# Mutations of a nanobody against an Lrp/AsnC family regulator

## The target and its site

The target was a transcriptional regulator of the Lrp/AsnC family from Pseudonocardia, and the sequence used may be a single domain of it. Proteins of this family bind DNA, and many respond to amino acids. The binder was a nanobody of 113 residues.

Target sequence: MTGLPVAEVSKAIAEWEASGAIRRYKAVIDWDAVDDDPTSEIVIAFIDVSLAPARGVGFDDVAARIARFDEVRSVHLVSGGHDLRCTVTGRSIRAVSDFVSQKLSTIDRVRATATYFVLKTYKRDGDSFTPAEQDHRLPVTP

Starting binder sequence: QVQLQESGGGLVQAGGSLRLSCAASGNTVSKNSYGWYRQAPGKEREFVAAILVNGRTSYADSVKGRFTISRDNAKNTVYLQMNSLKPEDTAVYYCASFSPPYWGQGTQVTVSS

Predicted structure:
């Protein structure tokens, strides 16, 4: 406990909700802990996007355009000055591939893309997905 | 310099089988994801199959149950086994990597009725 009264904490939370500093609440789910989970078919990919230079035009317009696609979970301007890193999801590898070829690569300023499929997530946004009871290998017993 | 070279295309009767090969150089097949795409005359290139580093695969609905993507890490080669071929499978088949994207030259598959 931080030592703050519950009433003071509740008031601060309510003020942040009213101001929009708290934008929403969402659950963090460990999908590996859910047997026969149909969402285990969800494909996550990181896509590096190289942009053609454009005088007087920054990266914000292209990044905003990319961010409007429903498939896109995040867009970041990364070091290198003109490159974006995107996170996308799809129902299959095909869906991600189609997004790249049909939507992302058709943007005039997009010069090149590279798609890195996520094979396993260990930690995301500070949340660990490490199996809780795997602290050692099972011994080989005679 | 990644280079991808397809082989194994040709003419086959409907109901027959072909195995396409995609030999990679300058890239390790076990450390990248690969796909097969195809393009029929007058049509846009379409997704056929993909295989990820961990072996997970995905297929177009039109080829599920008939085509199998696989790889041989010792030979640094990706395969597409095509069974129960139909005339609508006639196309140039391309092998591609994803990160970064490289394309082969394509191999013609023609399925006669």
């Amino acid at each position: 406990m931080t030592g703050l009264p519950v009433a003071e904490v509740s008031k601060a939370i309510a003020e942040w909700e009213a101001s929009g500093a708290i934008r929403r609440y969402k659950a963090v789910i460990d999908w590996d802990a859910v047997d026969d989970d149909p969402t285990s078919e969800i494909v996550i990919a990181f896509i590096d996007v190289s942009l053609a230079p454009a005088r007087g035009v920054g990266f914000d317009d292209v990044a905003a355009r990319i961010a409007r696609f429903d498939e896109v979970r995040s867009v970041h301007l990364v070091s290198g000055g003109h490159d974006l890193r995107c996170t996308v999801t799809g129902r299959s590898i095909r869906a991600v591939s189609d997004f790249v070829s049909q939507k992302l690569s058709t943007i005039d300023r997009v010069r090149a893309t590279a798609t890195y499929f996520v094979l396993k997530t260990y930690k995301r946004d500070g949340d660990s997905f490490t199996p809780a009871e795997q602290d050692h290998r099972l011994p080989v017993t005679p | 310099q990644v280079q991808l070279q397809e082989s194994g295309g040709g003419l086959v009767q409907a109901g027959g089988s072909l195995r396409l090969s995609c030999a990679a150089s300058g890239n390790t097949v076990s450390k990248n994801s690969y796909g097969w795409y195809r393009q029929a005359p007058g049509k846009e290139r379409e997704f056929v199959a993909a295989i990820l580093v961990n072996g997970r695969t995905s297929y177009a609905d039109s080829v599920k149950g008939r085509f199998t993507i696989s790889r041989d890490n010792a030979k640094n080669t990706v395969y597409l086994q095509m069974n129960s071929l139909k005339p609508e499978d006639t196309a140039v088949y391309y092998c591609a990597s994803f990160s970064p994207p490289y394309w082969g030259q394509g191999t013609q598959v023609t399925v006669s009725s």

Every structure here was computed, and each binding outcome was judged from those models and not measured.

The site combined a helix around Ile93 to Ser101, strand residues Thr113 to Phe117, and loop residues such as Glu41 and Leu119. In the starting model, the binder's CDR2 lay over Ile93 and Leu119, and its CDR3 ran beside the Thr113–Phe117 strand. Two binder framework residues, Tyr37 and Phe47, met the target's helix at Ser97, and Phe47 also touched Arg94. Each round below tested one mutation on the template, meaning the best design up to that point.

## Ser58Phe

The first mutation replaced Ser58, in the binder's CDR2, with phenylalanine. The serine rested against the target's Ile93. After Ser58Phe, the predicted affinity for the target was much lower, and the template stayed as it was. The model no longer placed the binder reliably, so no new contacts could be read. A likely reason is size: a large aromatic ring replaced a very small side chain.

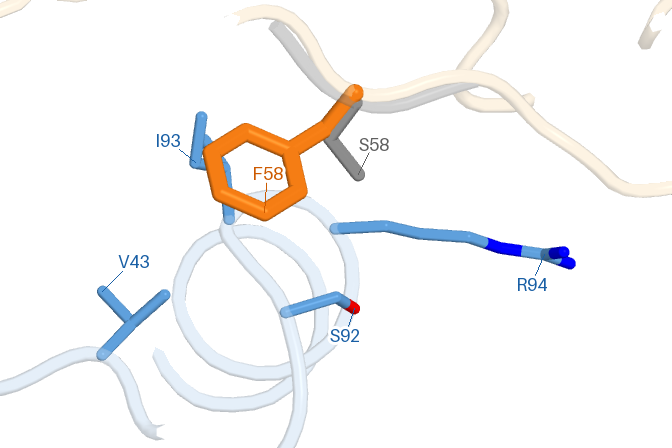
Ser58Phe laid onto the earlier design's pose, with the old side chain in gray, the new one in orange, and target residues Val43, Ser92, Ile93 and Arg94 in blue. Throughout, dashed lines are the polar contacts of just the one model drawn; the text goes by what most predictions agree on, which may be fewer bonds.

## Ser58Tyr

The same CDR2 serine, still against the target's Ile93, was next changed to tyrosine, which adds a hydroxyl to the aromatic ring. The binder with Ser58Tyr underperformed the template by a wide margin in the predictions and was not kept. Again the model gave no dependable placement. The hydroxyl did not rescue the ring, which fits the inference that bulk was the problem.

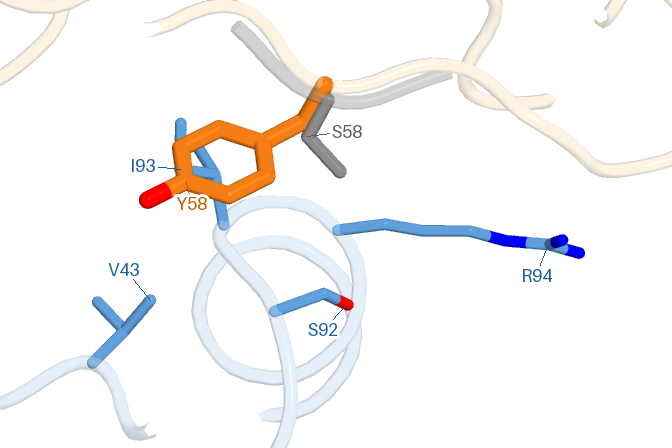
Ser58Tyr laid onto the earlier design's pose, with target residues Val43, Ser92, Ile93 and Arg94.

## Arg56Gly

Arg56, also in CDR2, reached the target's loop, where its side chain hydrogen-bonded to the backbone of Glu41. Glycine removes that side chain entirely. Once Arg56Gly was made, the binder was predicted to grip the target far more loosely than the template did, so the arginine remained. The binding arrangement could not be modelled with confidence. Losing every side-chain contact at this position may have contributed.

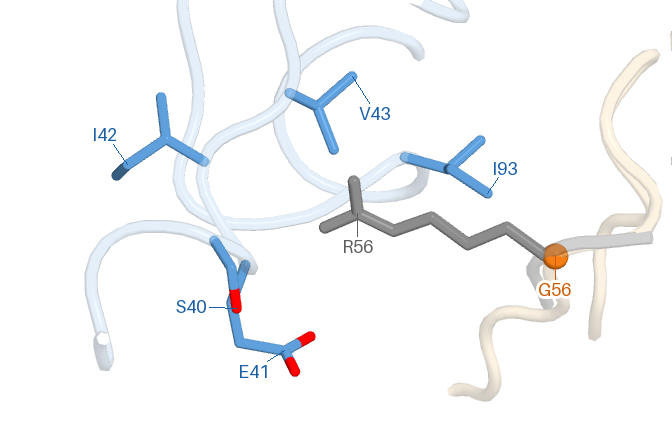
Arg56Gly laid onto the earlier design's pose, with target residues Ser40, Glu41, Ile42, Val43 and Ile93.

## Ser33Phe

Ser33 sits in the binder's CDR1 and made only marginal contact with the target's Phe117. The mutation put a phenylalanine there, offering one aromatic ring to another. On this prediction, Ser33Phe would make binding much weaker, and the template was unchanged. No trustworthy interface emerged from the model. The rigid ring may have been too bulky for the space, although the missing contacts leave this unconfirmed.

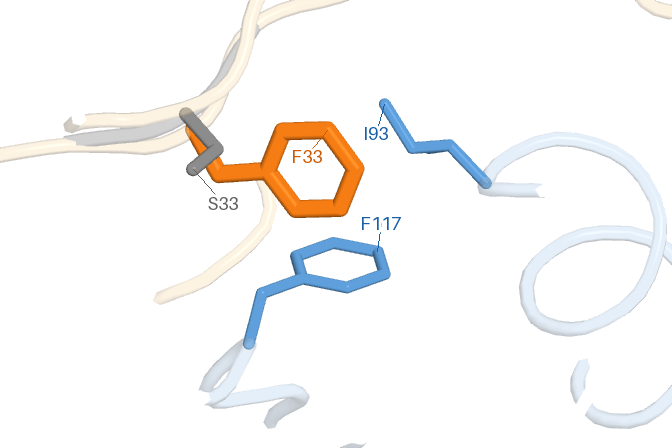
Ser33Phe laid onto the earlier design's pose, with target residues Ile93 and Phe117.

## Val53Pro

Val53, in CDR2, packed against the target's Leu119. Proline is also nonpolar, but more rigid. Here Val53Pro raised predicted binding, and the mutant became the new template. Pro53 kept the contact with Leu119, while two neighbours gained hydrogen bonds through their side chains: Arg56 to the backbone of Ile42, and Ser58 to the backbone of Arg94. These added polar contacts may explain the gain, since the contact at position 53 itself hardly changed.

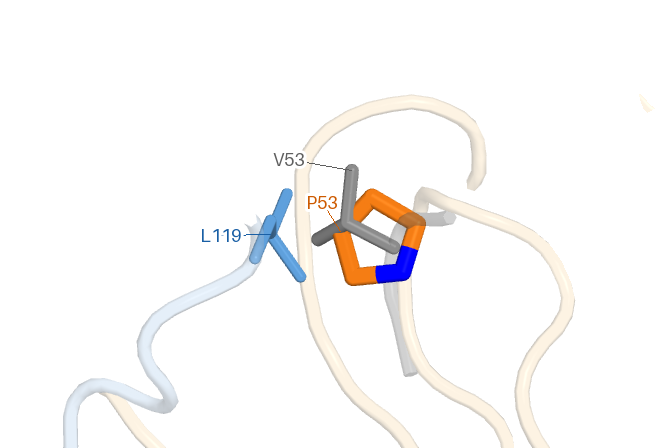
Val53Pro, with target residue Leu119.

## Ser33Asn

In the new template, CDR1 residue Ser33 packed against the target's Phe117. Asparagine is larger and carries a polar amide. The Ser33Asn variant showed much poorer predicted binding and was set aside. Asn33 still lay against Phe117, but Arg56 lost its hydrogen bond to the backbone of Ile42. The amide may suit an aromatic neighbour poorly, yet the modest change in contacts does not account for so large a drop.

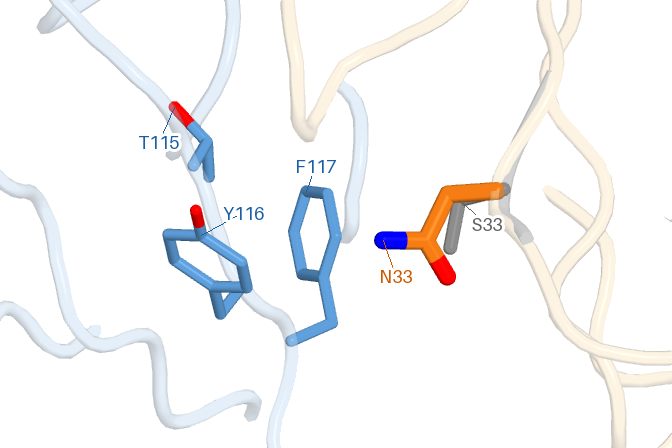
Ser33Asn, with target residues Thr115, Tyr116 and Phe117.

## Ser58Asp

Ser58 now packed on the target's Ile93 and hydrogen-bonded to the backbone of Arg94. Aspartate is only slightly larger than serine, but carries a negative charge. After Ser58Asp, the predicted affinity for the target was higher, and Asp58 was carried forward. Its side chain hydrogen-bonded to Ser92 and to the backbone of Ile93 and Arg94, and it still packed on Ile93. Arg56 lost its hydrogen bond to the backbone of Ile42. The likely benefit was a compact acidic group that could make more hydrogen bonds.

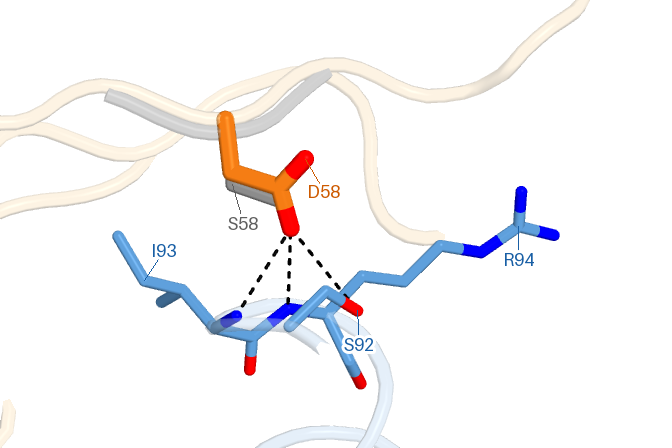
Ser58Asp, with target residues Ser92, Ile93 and Arg94.

## Arg56Tyr

The arginine at position 56 packed on the target's Glu41 and hydrogen-bonded to its backbone. Tyrosine exchanges the positive charge for an aromatic ring. The binder with Arg56Tyr underperformed the template by a wide margin in the predictions, and Arg56 was retained. Tyr56 packed on both Glu41 and Ile93 but lost the hydrogen bond. That one loss seems too small to explain the result, and the contacts offer no clearer reason.

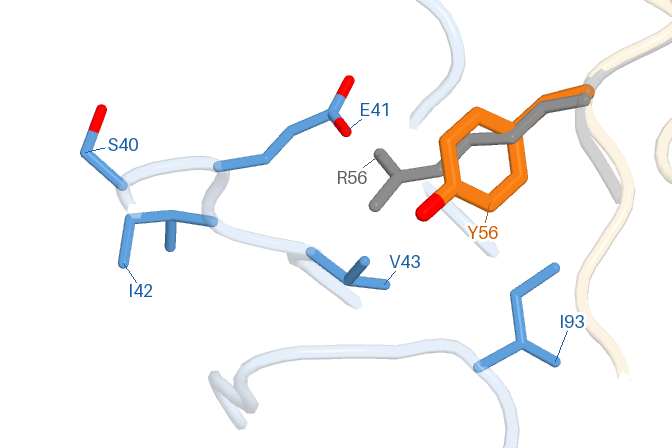
Arg56Tyr, with target residues Ser40, Glu41, Ile42, Val43 and Ile93.

## Pro101Phe

Pro101, in CDR3, packed on the target's strand residues Thr113 and Ala114. The mutation placed a large aromatic side chain there. Once Pro101Phe was made, the binder was predicted to grip the target more tightly than the previous template did, and it became the new one. Phe101 packed on the helix residues Val100, Ser101 and Ser105, and its backbone hydrogen-bonded with that of Thr113. Tyr37 gained hydrogen bonds to Asp98 and to the backbone of Ser97 and Asp98. In exchange, Arg56 and Ser99 lost hydrogen bonds to the backbone of Glu41 and Thr115. The wider nonpolar contact with the helix probably outweighed those losses.

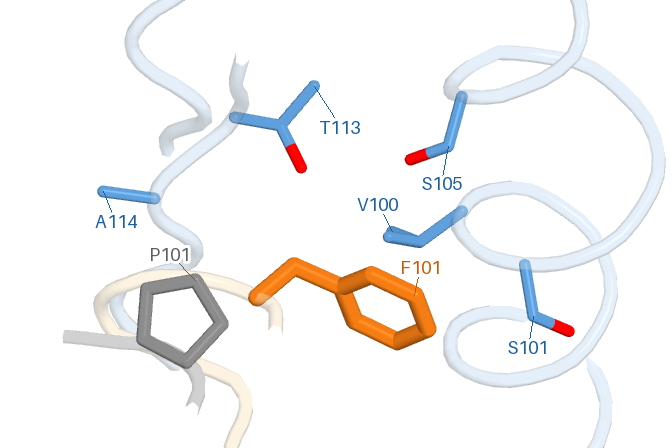
Pro101Phe, with target residues Val100, Ser101, Ser105, Thr113 and Ala114.

## Phe98Pro

Phe98, in CDR3, packed on the target's Ser97, Val100, Thr115 and Phe117, and its backbone hydrogen-bonded with that of Thr115. Proline is much smaller and has no aromatic ring. On this prediction, Phe98Pro would make binding weaker, so Phe98 stayed. The backbone hydrogen bond survived, but the packing disappeared, and Tyr37 lost hydrogen bonds to Ser97 and to the backbone of Asp98. New hydrogen bonds from Asp58 to Ser92 and from Ser99 to the backbone of Thr115 did not compensate. Loss of the aromatic surface is the likeliest cause.

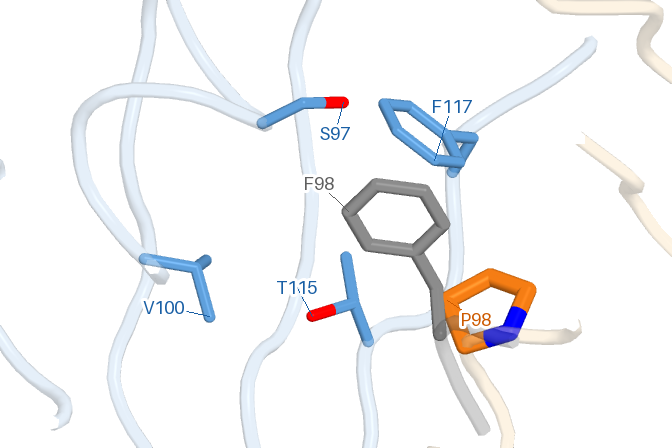
Phe98Pro, with target residues Ser97, Val100, Thr115 and Phe117.

## Ser99Gly

The neighbouring CDR3 residue, Ser99, packed on the target's Tyr116 and hydrogen-bonded to it. Glycine offers no side chain for either contact. Here Ser99Gly kept predicted binding about steady, and the template was left unchanged. Gly99 only grazed Ala114 and Thr115, and Phe98 no longer packed on Thr115. The serine's contacts with Tyr116 therefore probably contributed little.

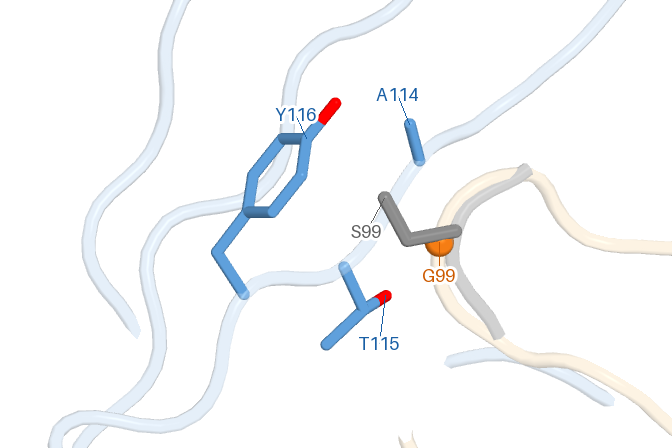
Ser99Gly, with target residues Ala114, Thr115 and Tyr116.

## Asp58Tyr

Asp58 in CDR2 packed on the target's Ile93 and hydrogen-bonded to the backbone of Ile93 and Arg94. This mutation returned tyrosine to the position, now in a different template. The Asp58Tyr variant showed much poorer predicted binding, and the aspartate was kept. The model could not settle the binder on the site. As before, an aromatic ring was probably too large here, and the acidic group was lost as well.

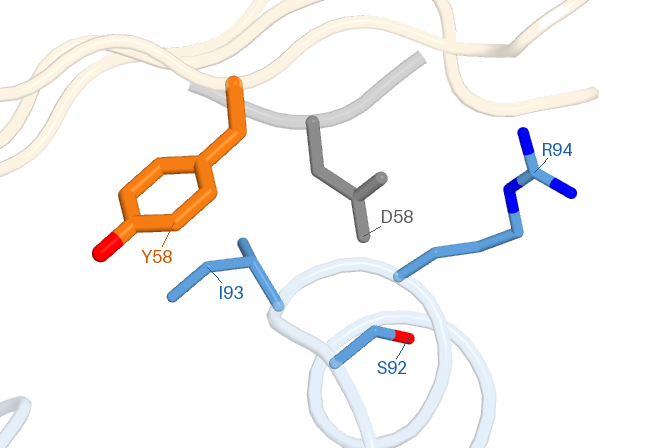
Asp58Tyr, with target residues Ser92, Ile93 and Arg94.

## Ser33Met

Ser33 in CDR1 still packed on the target's Phe117. Methionine is longer, flexible and nonpolar. After Ser33Met, the predicted affinity for the target was about the same, and the template did not change. Met33 also packed on Phe117, but Phe98 lost its packing on Thr115 and Phe117. Any benefit from the larger nonpolar side chain may have been offset by that loss.

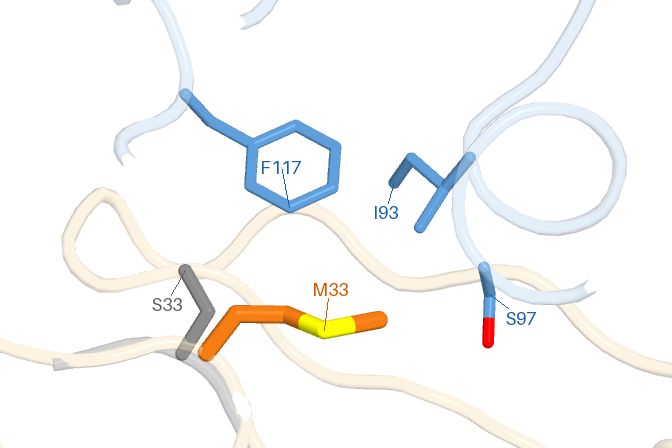
Ser33Met, with target residues Ile93, Ser97 and Phe117.

## Arg56Leu

In this template, Arg56 formed a salt bridge with the target's Glu41 and packed on Ile93. Leucine keeps a nonpolar side chain but removes the charge. The binder with Arg56Leu roughly matched the template in predicted binding, and Arg56 was kept. Leu56 made only slight contact with Ile93, and Phe98 stopped packing on Phe117. The salt bridge, then, was probably not decisive in this template.

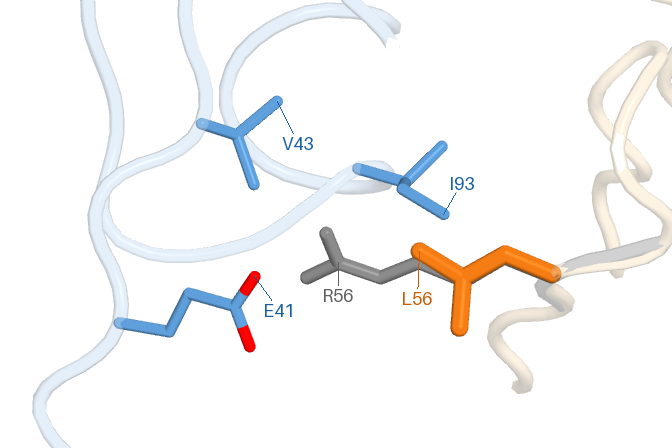
Arg56Leu, with target residues Glu41, Val43 and Ile93.

## Ser99Arg

Ser99 in CDR3, packed on and hydrogen-bonded to the target's Tyr116, was changed to arginine, which is long and positively charged. Once Ser99Arg was made, the binder was predicted to grip the target about as tightly as the template did, so the serine stayed. Arg99 packed on Ala114 and Tyr116 without the hydrogen bond. The new packing may have made up for that loss.

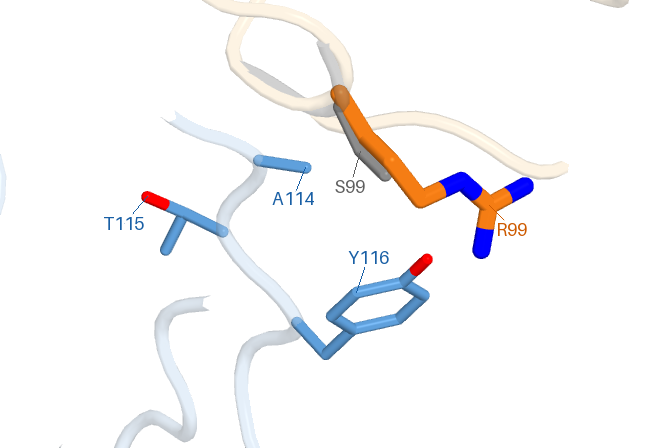
Ser99Arg, with target residues Ala114, Thr115 and Tyr116.

## The resulting binder

The best design combined Val53Pro, Ser58Asp and Pro101Phe. Its predicted binding was far better than that of the starting nanobody, and its interface was modelled with confidence.

Final binder sequence: QVQLQESGGGLVQAGGSLRLSCAASGNTVSKNSYGWYRQAPGKEREFVAAILPNGRTDYADSVKGRFTISRDNAKNTVYLQMNSLKPEDTAVYYCASFSPFYWGQGTQVTVSS

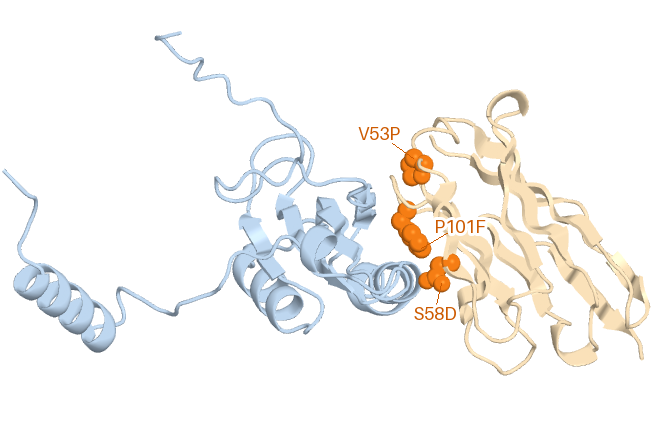
The whole final complex, with the target in pale blue, the binder in pale orange, and the side chains that differ from the start, Pro53, Asp58 and Phe101, as orange spheres.

## What this target wants from a binder

The predictions favor a small acidic side chain at position 58, where it can hydrogen-bond along the target's Ser92–Arg94 segment. Phenylalanine and tyrosine should be avoided there. In CDR3, they favor aromatic side chains at 98 and 101, both packed against the target's helix, with Phe98 also reaching the strand. At 53, the rigid, nonpolar proline was preferred to valine beside Leu119.

Position 33 calls for more caution. Serine and methionine were predicted to serve about equally well, while phenylalanine and asparagine fared badly in earlier templates. At 56, arginine is a reasonable choice and leucine was tolerated late on, but glycine and tyrosine were predicted to be costly in earlier templates. Position 99 accepted serine, glycine or arginine with little predicted effect, so it has room for change.

Tyr37, Phe47, Leu52 and Asn54 also touched the target in the final model. None was mutated, so their contacts suggest keeping them without showing how much each matters.